# Designing a nanobody against a Bacillota PC4-domain protein

A phenylalanine sits on a strand of this site, with acidic side chains and arginines nearby. It belongs to the target, a transcriptional coactivator p15 (PC4) C-terminal domain-containing protein from Bacillota.

Target sequence: MIGGGKMSDWKNIKIDGIARIEKCVGEFQIWELRKTPYGKFKVKIFERIDGSFAGFTNIRLKSIEDGSPESGVGFGISISEALEDTLNNFMEMLNQRKELSEDDFEWSHPDDF

Starting nanobody: QVQLVESGGGLVQAGGSLRLSCAASGRTSGIRSVGWFRQAQGKEREFVATILRATGRTYYTNSVKGRFTISRDDATNTVYLQMNSLKPEDTAIYYCAAKTNYRNPDGLDPDAYDYWGQGTQVTVSS

All structures and binding effects here come from evaluating computer-built interfaces, not from measurement. Numbering is sequential along each chain, without an antibody scheme. Substitutions are always in the nanobody, and each mutant is built from and compared with the incumbent, the best design so far.

## G30S

Problem: Gly30 in CDR1 has no steady target contact. What does serine do here?

Solution: Predicted affinity is essentially unchanged, and the incumbent stays. Ser30 only grazes target Asp66, probably too lightly to matter.

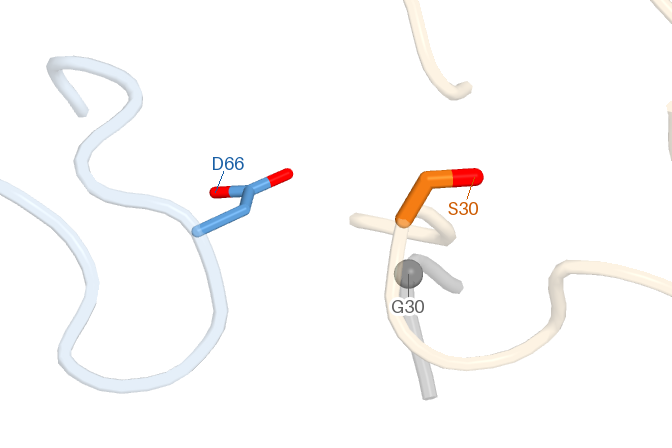
G30S beside target Asp66, with the old side chain gray, the new one orange and target residues blue. Throughout, dashed lines are the polar contacts of just the one model drawn; some don't hold up in repeat predictions, and the text doesn't count them.

## Y59N

Problem: Tyr59 in CDR2 rests against target Phe75 and Asp85 and hydrogen-bonds to Asp85 and Asn89. How does asparagine compare?

Solution: The modelled interface deteriorates sharply, and no reliable binding pose emerges. Asparagine can hydrogen-bond, but likely lacks the necessary reach and packing surface.

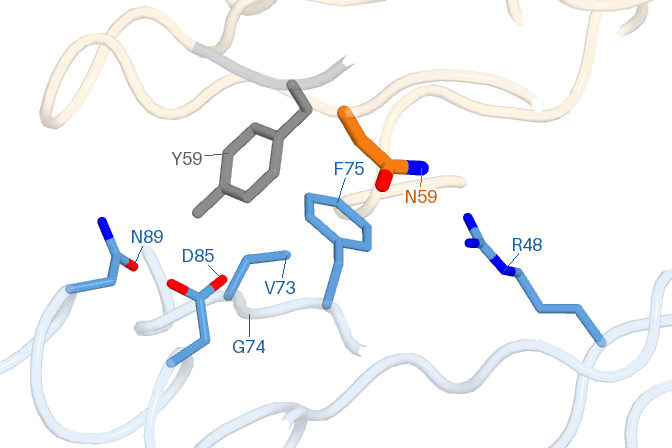
Y59N with target Phe75, Asp85 and Asn89.

## R57N/D106S

Problem: Arg57 in CDR2 forms salt bridges with target Asp85 and Glu92 and lies against Asn88 and Asn89. Asp106 in CDR3 pairs with target Arg48 and touches Phe56 and Phe75, but sits near the like-charged Glu22. What follows when both become neutral?

Solution: Predicted affinity decreases steeply, and the model cannot place the nanobody with confidence. Lost charge pairing is a plausible cause, though neither substitution can be blamed alone.

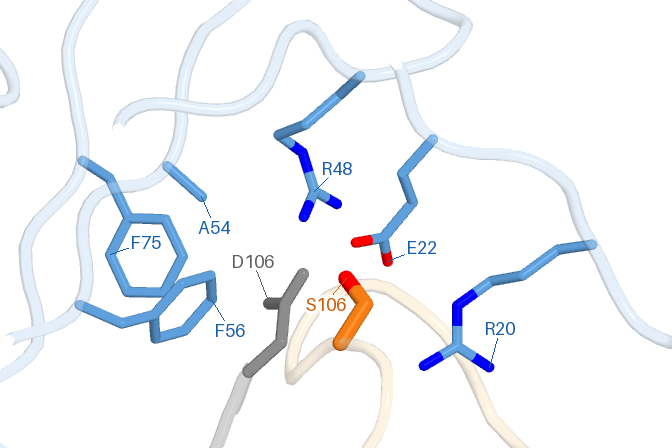
D106S, laid onto the incumbent's pose, with target Glu22, Arg48, Phe56 and Phe75.

## Y59F

Problem: Tyr59 meets target Phe75, Asp85 and Asn89. What happens when its ring stays and its hydroxyl goes?

Solution: The modelled interface deteriorates badly, leaving no dependable pose. This suggests that the hydroxyl's hydrogen bonds matter and a ring alone is insufficient.

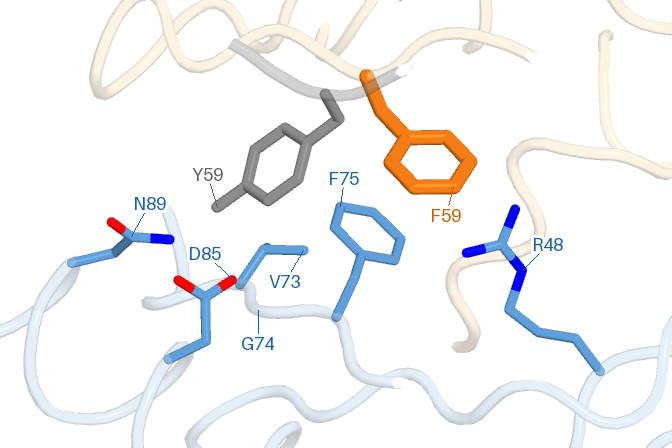
Y59F with target Phe75, Asp85 and Asn89.

## R32H/R57S

Problem: Arg32 in CDR1 pairs with target Asp66, hydrogen-bonds to Ser68 and leans on Glu70, while Arg57 bridges target Asp85 and Glu92. How do histidine and serine fare?

Solution: There is a large decrease in predicted affinity, with no trustworthy pose. Shorter, largely uncharged side chains probably suit these acidic patches poorly, but their separate effects are unknown.

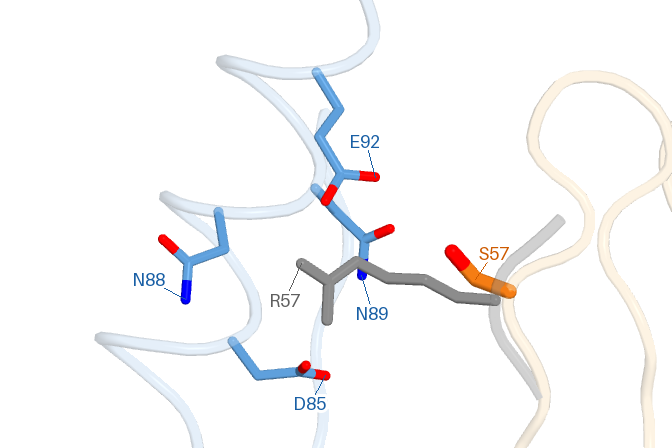
R57S, laid onto the incumbent's pose, with target Asp85, Asn88, Asn89 and Glu92.

## L52F

Problem: Leu52 in CDR2 just brushes target Val73 and Asn89. What does an aromatic ring change?

Solution: The modelled interface improves, and this mutant becomes the incumbent. Phe52 nestles against target Val73 and Phe75. Fuller coverage of this hydrophobic patch apparently outweighs a hydrogen bond lost between nanobody Thr55 and target Asn89.

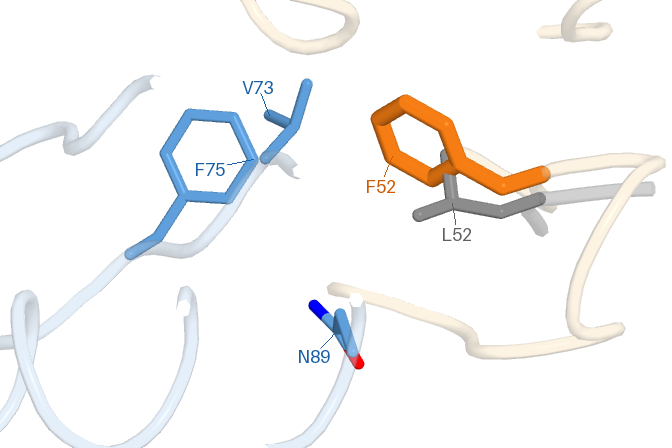
L52F with target Val73, Phe75 and Asn89.

## N104G

Problem: Asn104 in CDR3 hydrogen-bonds to target Arg20. What is the effect of removing its side chain?

Solution: Predicted affinity decreases greatly, and the pose becomes uncertain. The lost bond may contribute, as may glycine's flexibility, which can loosen a loop.

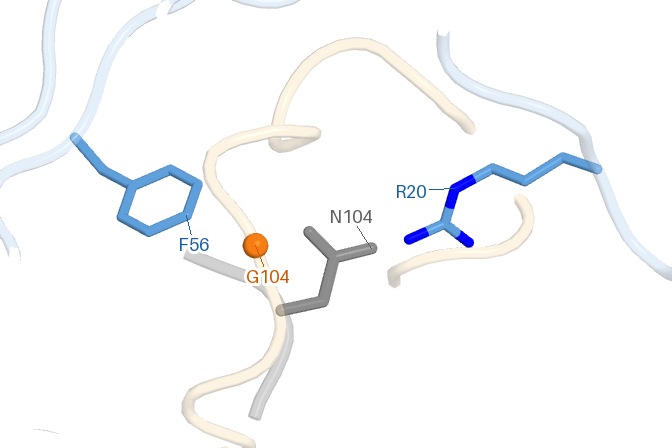
N104G with target Arg20 and Phe56.

## Y59N alongside Phe52

Problem: Tyr59 still contacts target Phe75, Asp85 and Asn89. How does asparagine behave now that nanobody Phe52 also touches Phe75?

Solution: Again the modelled interface deteriorates severely, without a credible pose. The added ring does not appear to compensate for tyrosine's contacts.

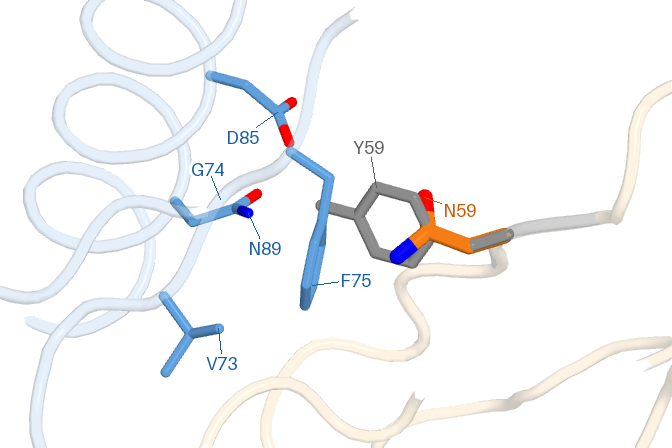
Y59N, laid onto the incumbent's pose, with target Phe75, Asp85 and Asn89.

## S29F

Problem: Ser29 in CDR1 lightly touches target Glu65. What comes of a bulky hydrophobic replacement?

Solution: Predicted affinity holds level, so serine stays. Phe29 merely skims target Glu65 and Asp66, an acidic loop that presumably offers a ring little to bury against.

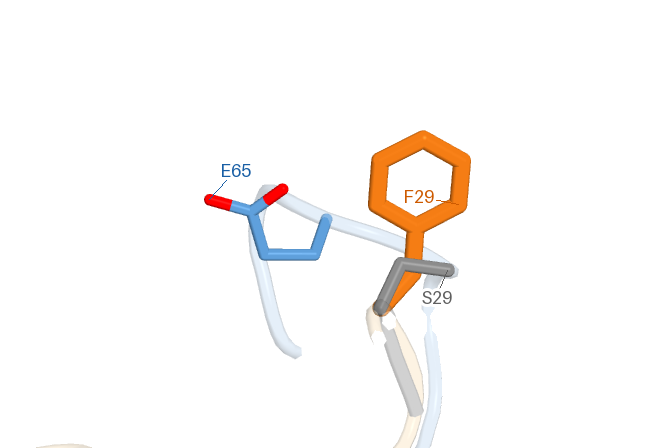
S29F beside target Glu65.

## I31T/D109N

Problem: Ile31 in CDR1 has no lasting target contact, while Asp109 in CDR3 lies against target Arg20 in a salt bridge. How does a neutral, polar pair perform?

Solution: Predicted affinity increases, and both substitutions enter the incumbent. Thr31 makes no steady contact either, while Asn109 stays against Arg20 and hydrogen-bonds to it. Removing a negative charge near target Glu22 might help, but neither substitution is tested alone.

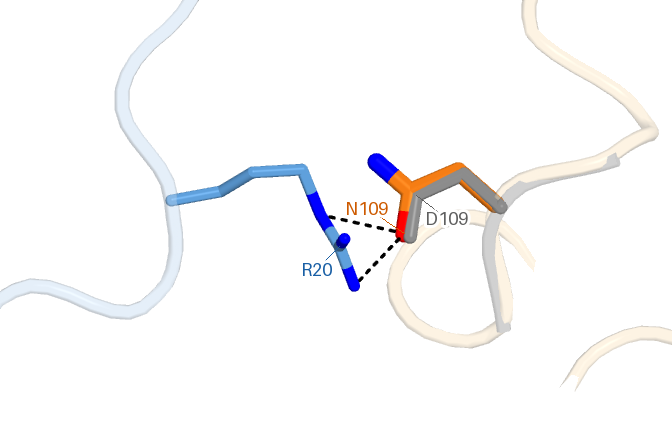
D109N beside target Arg20.

## A54R/N109D

Problem: Ala54 in CDR2 hydrogen-bonds through its backbone to target Gln96, and Asn109 hydrogen-bonds to target Arg20. What happens when both gain a charge?

Solution: The modelled interface deteriorates, and the incumbent stands. Arg54 keeps the backbone bond, pairs with target Glu70 and touches Met93, but approaches the positive Arg97. Asp109 regains its salt bridge, and nanobody Pro105 picks up target Val73. Repulsion at either substituted position could offset these added contacts.

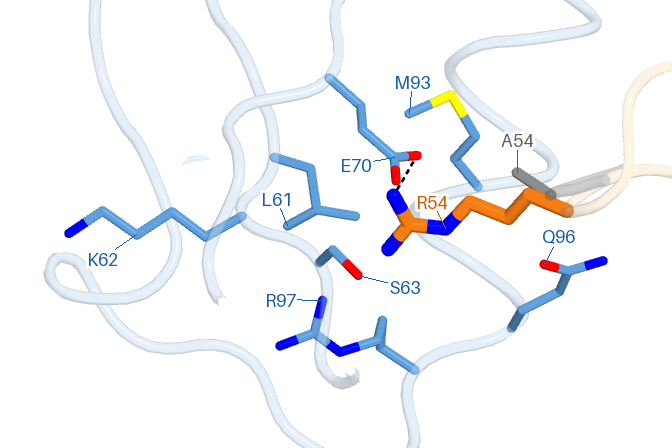
A54R with target Glu70, Met93, Gln96 and Arg97.

## Y59I/L108K

Problem: Tyr59 and CDR3's Leu108 both rest on target Phe75, and the tyrosine also bonds to Asp85 and Asn89. How do isoleucine and lysine compare?

Solution: Predicted affinity decreases drastically, and no convincing pose is found. Isoleucine lacks both ring and hydroxyl, while lysine brings charge to a hydrophobic contact. Given the other position 59 mutants, losing tyrosine could suffice, so lysine's share is unclear.

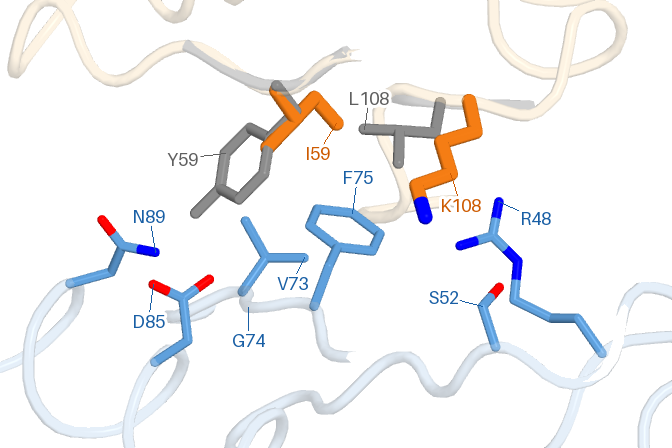
Y59I/L108K, laid onto the incumbent's pose, with target Arg48, Phe75, Asp85 and Asn89.

## G30S alongside Thr31

Problem: Gly30 now faintly contacts target Glu65 and Asp66. What does serine do in this setting?

Solution: The modelled interface is about as good as before, and glycine remains. Ser30 only brushes Asp66, consistent with a peripheral position.

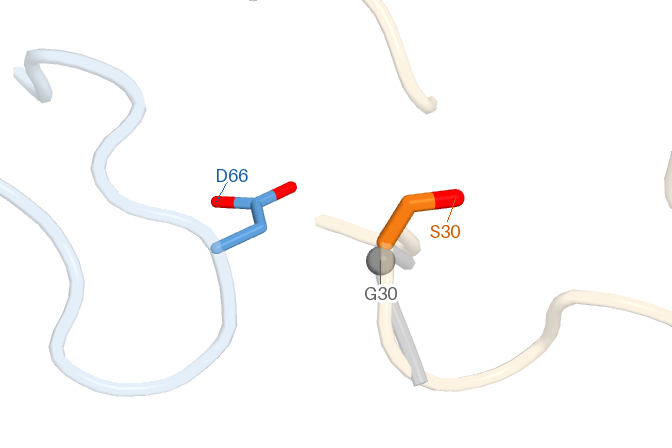
G30S beside target Asp66.

## D111V

Problem: Asp111 in CDR3 forms a salt bridge with target Arg20. What results from a small hydrophobic side chain?

Solution: Predicted affinity scarcely moves, and the incumbent is kept. Val111 loses the bridge and just reaches target Ala19, while nanobody Arg103 gains a salt bridge with target Asp112. These changes may cancel, or the original bridge may be worth little.

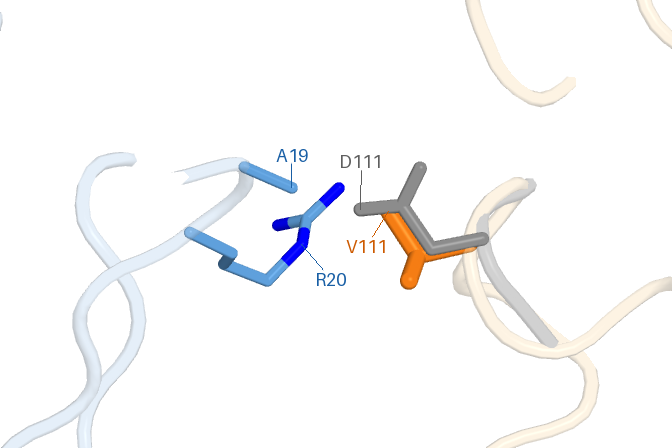
D111V with target Ala19 and Arg20.

## R103L

Problem: In the incumbent, Arg103 in CDR3 makes only glancing contact with target Asp112. How does leucine fare?

Solution: Predicted affinity decreases, so arginine stays. Leu103 touches Asp112 just as lightly, so the contacts do not explain the result. Lost attraction to the acidic residue is one possibility.

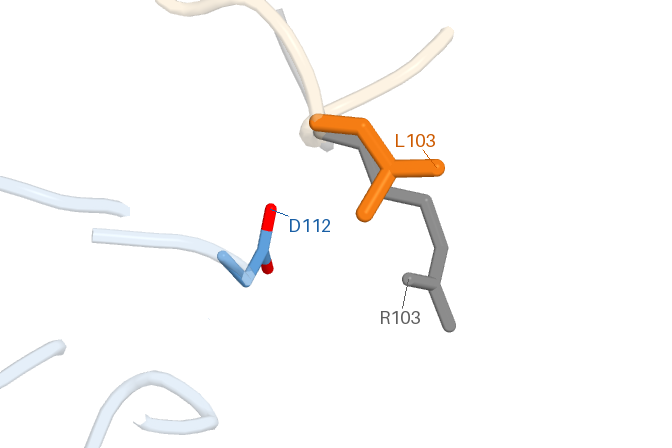
R103L beside target Asp112.

## D111L

Problem: Asp111 still pairs with target Arg20. What does leucine, one carbon larger than valine, do here?

Solution: The modelled interface improves, making this mutant the incumbent. Leu111 settles against target Ala19 and Arg20. Its extra reach probably allows packing that valine misses, helped by the nonpolar stretch of arginine's side chain.

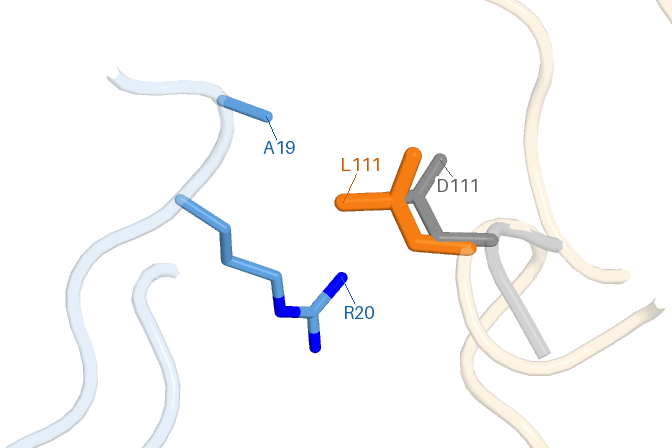
D111L with target Ala19 and Arg20.

## The resulting design

The best design overall carries I31T/L52F/D109N/D111L. Its predicted affinity is far higher than the starting nanobody's, and its interface is modelled with confidence.

Final nanobody: QVQLVESGGGLVQAGGSLRLSCAASGRTSGTRSVGWFRQAQGKEREFVATIFRATGRTYYTNSVKGRFTISRDDATNTVYLQMNSLKPEDTAIYYCAAKTNYRNPDGLNPLAYDYWGQGTQVTVSS

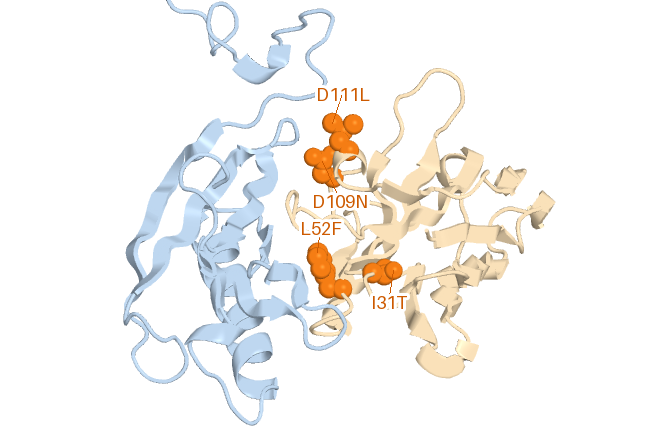
The whole final complex, with the target pale blue, the nanobody pale orange and side chains that differ from the start as orange spheres.

## What this target wants

The predictions favor hydrophobic cover around target Phe75, supplied by nanobody Phe52, Tyr59, Pro105 and Leu108, with the proline lying on neighboring Phe56. Position 59 appears to need tyrosine, combining a ring with a hydroxyl for target Asp85 and Asn89.

Around that core, the predictions favor keeping complementary charges: nanobody Arg32 with target Asp66 and Glu70, Arg57 with Asp85 and Glu92, Asp106 with Arg48, and Arg103 with Asp112. The evidence for the first three comes only from double mutants.

Near target Arg20, they favor neutral nanobody residues: asparagine at 104, leucine at 111 and, less certainly, asparagine at 109. Positions 29 and 30 seem indifferent to the substitutions tried.

The computed results argue against replacing Tyr59, putting glycine at 104 or stripping the arginines of their charge. They also caution against assuming that another salt bridge raises predicted affinity, especially where a like charge lies nearby.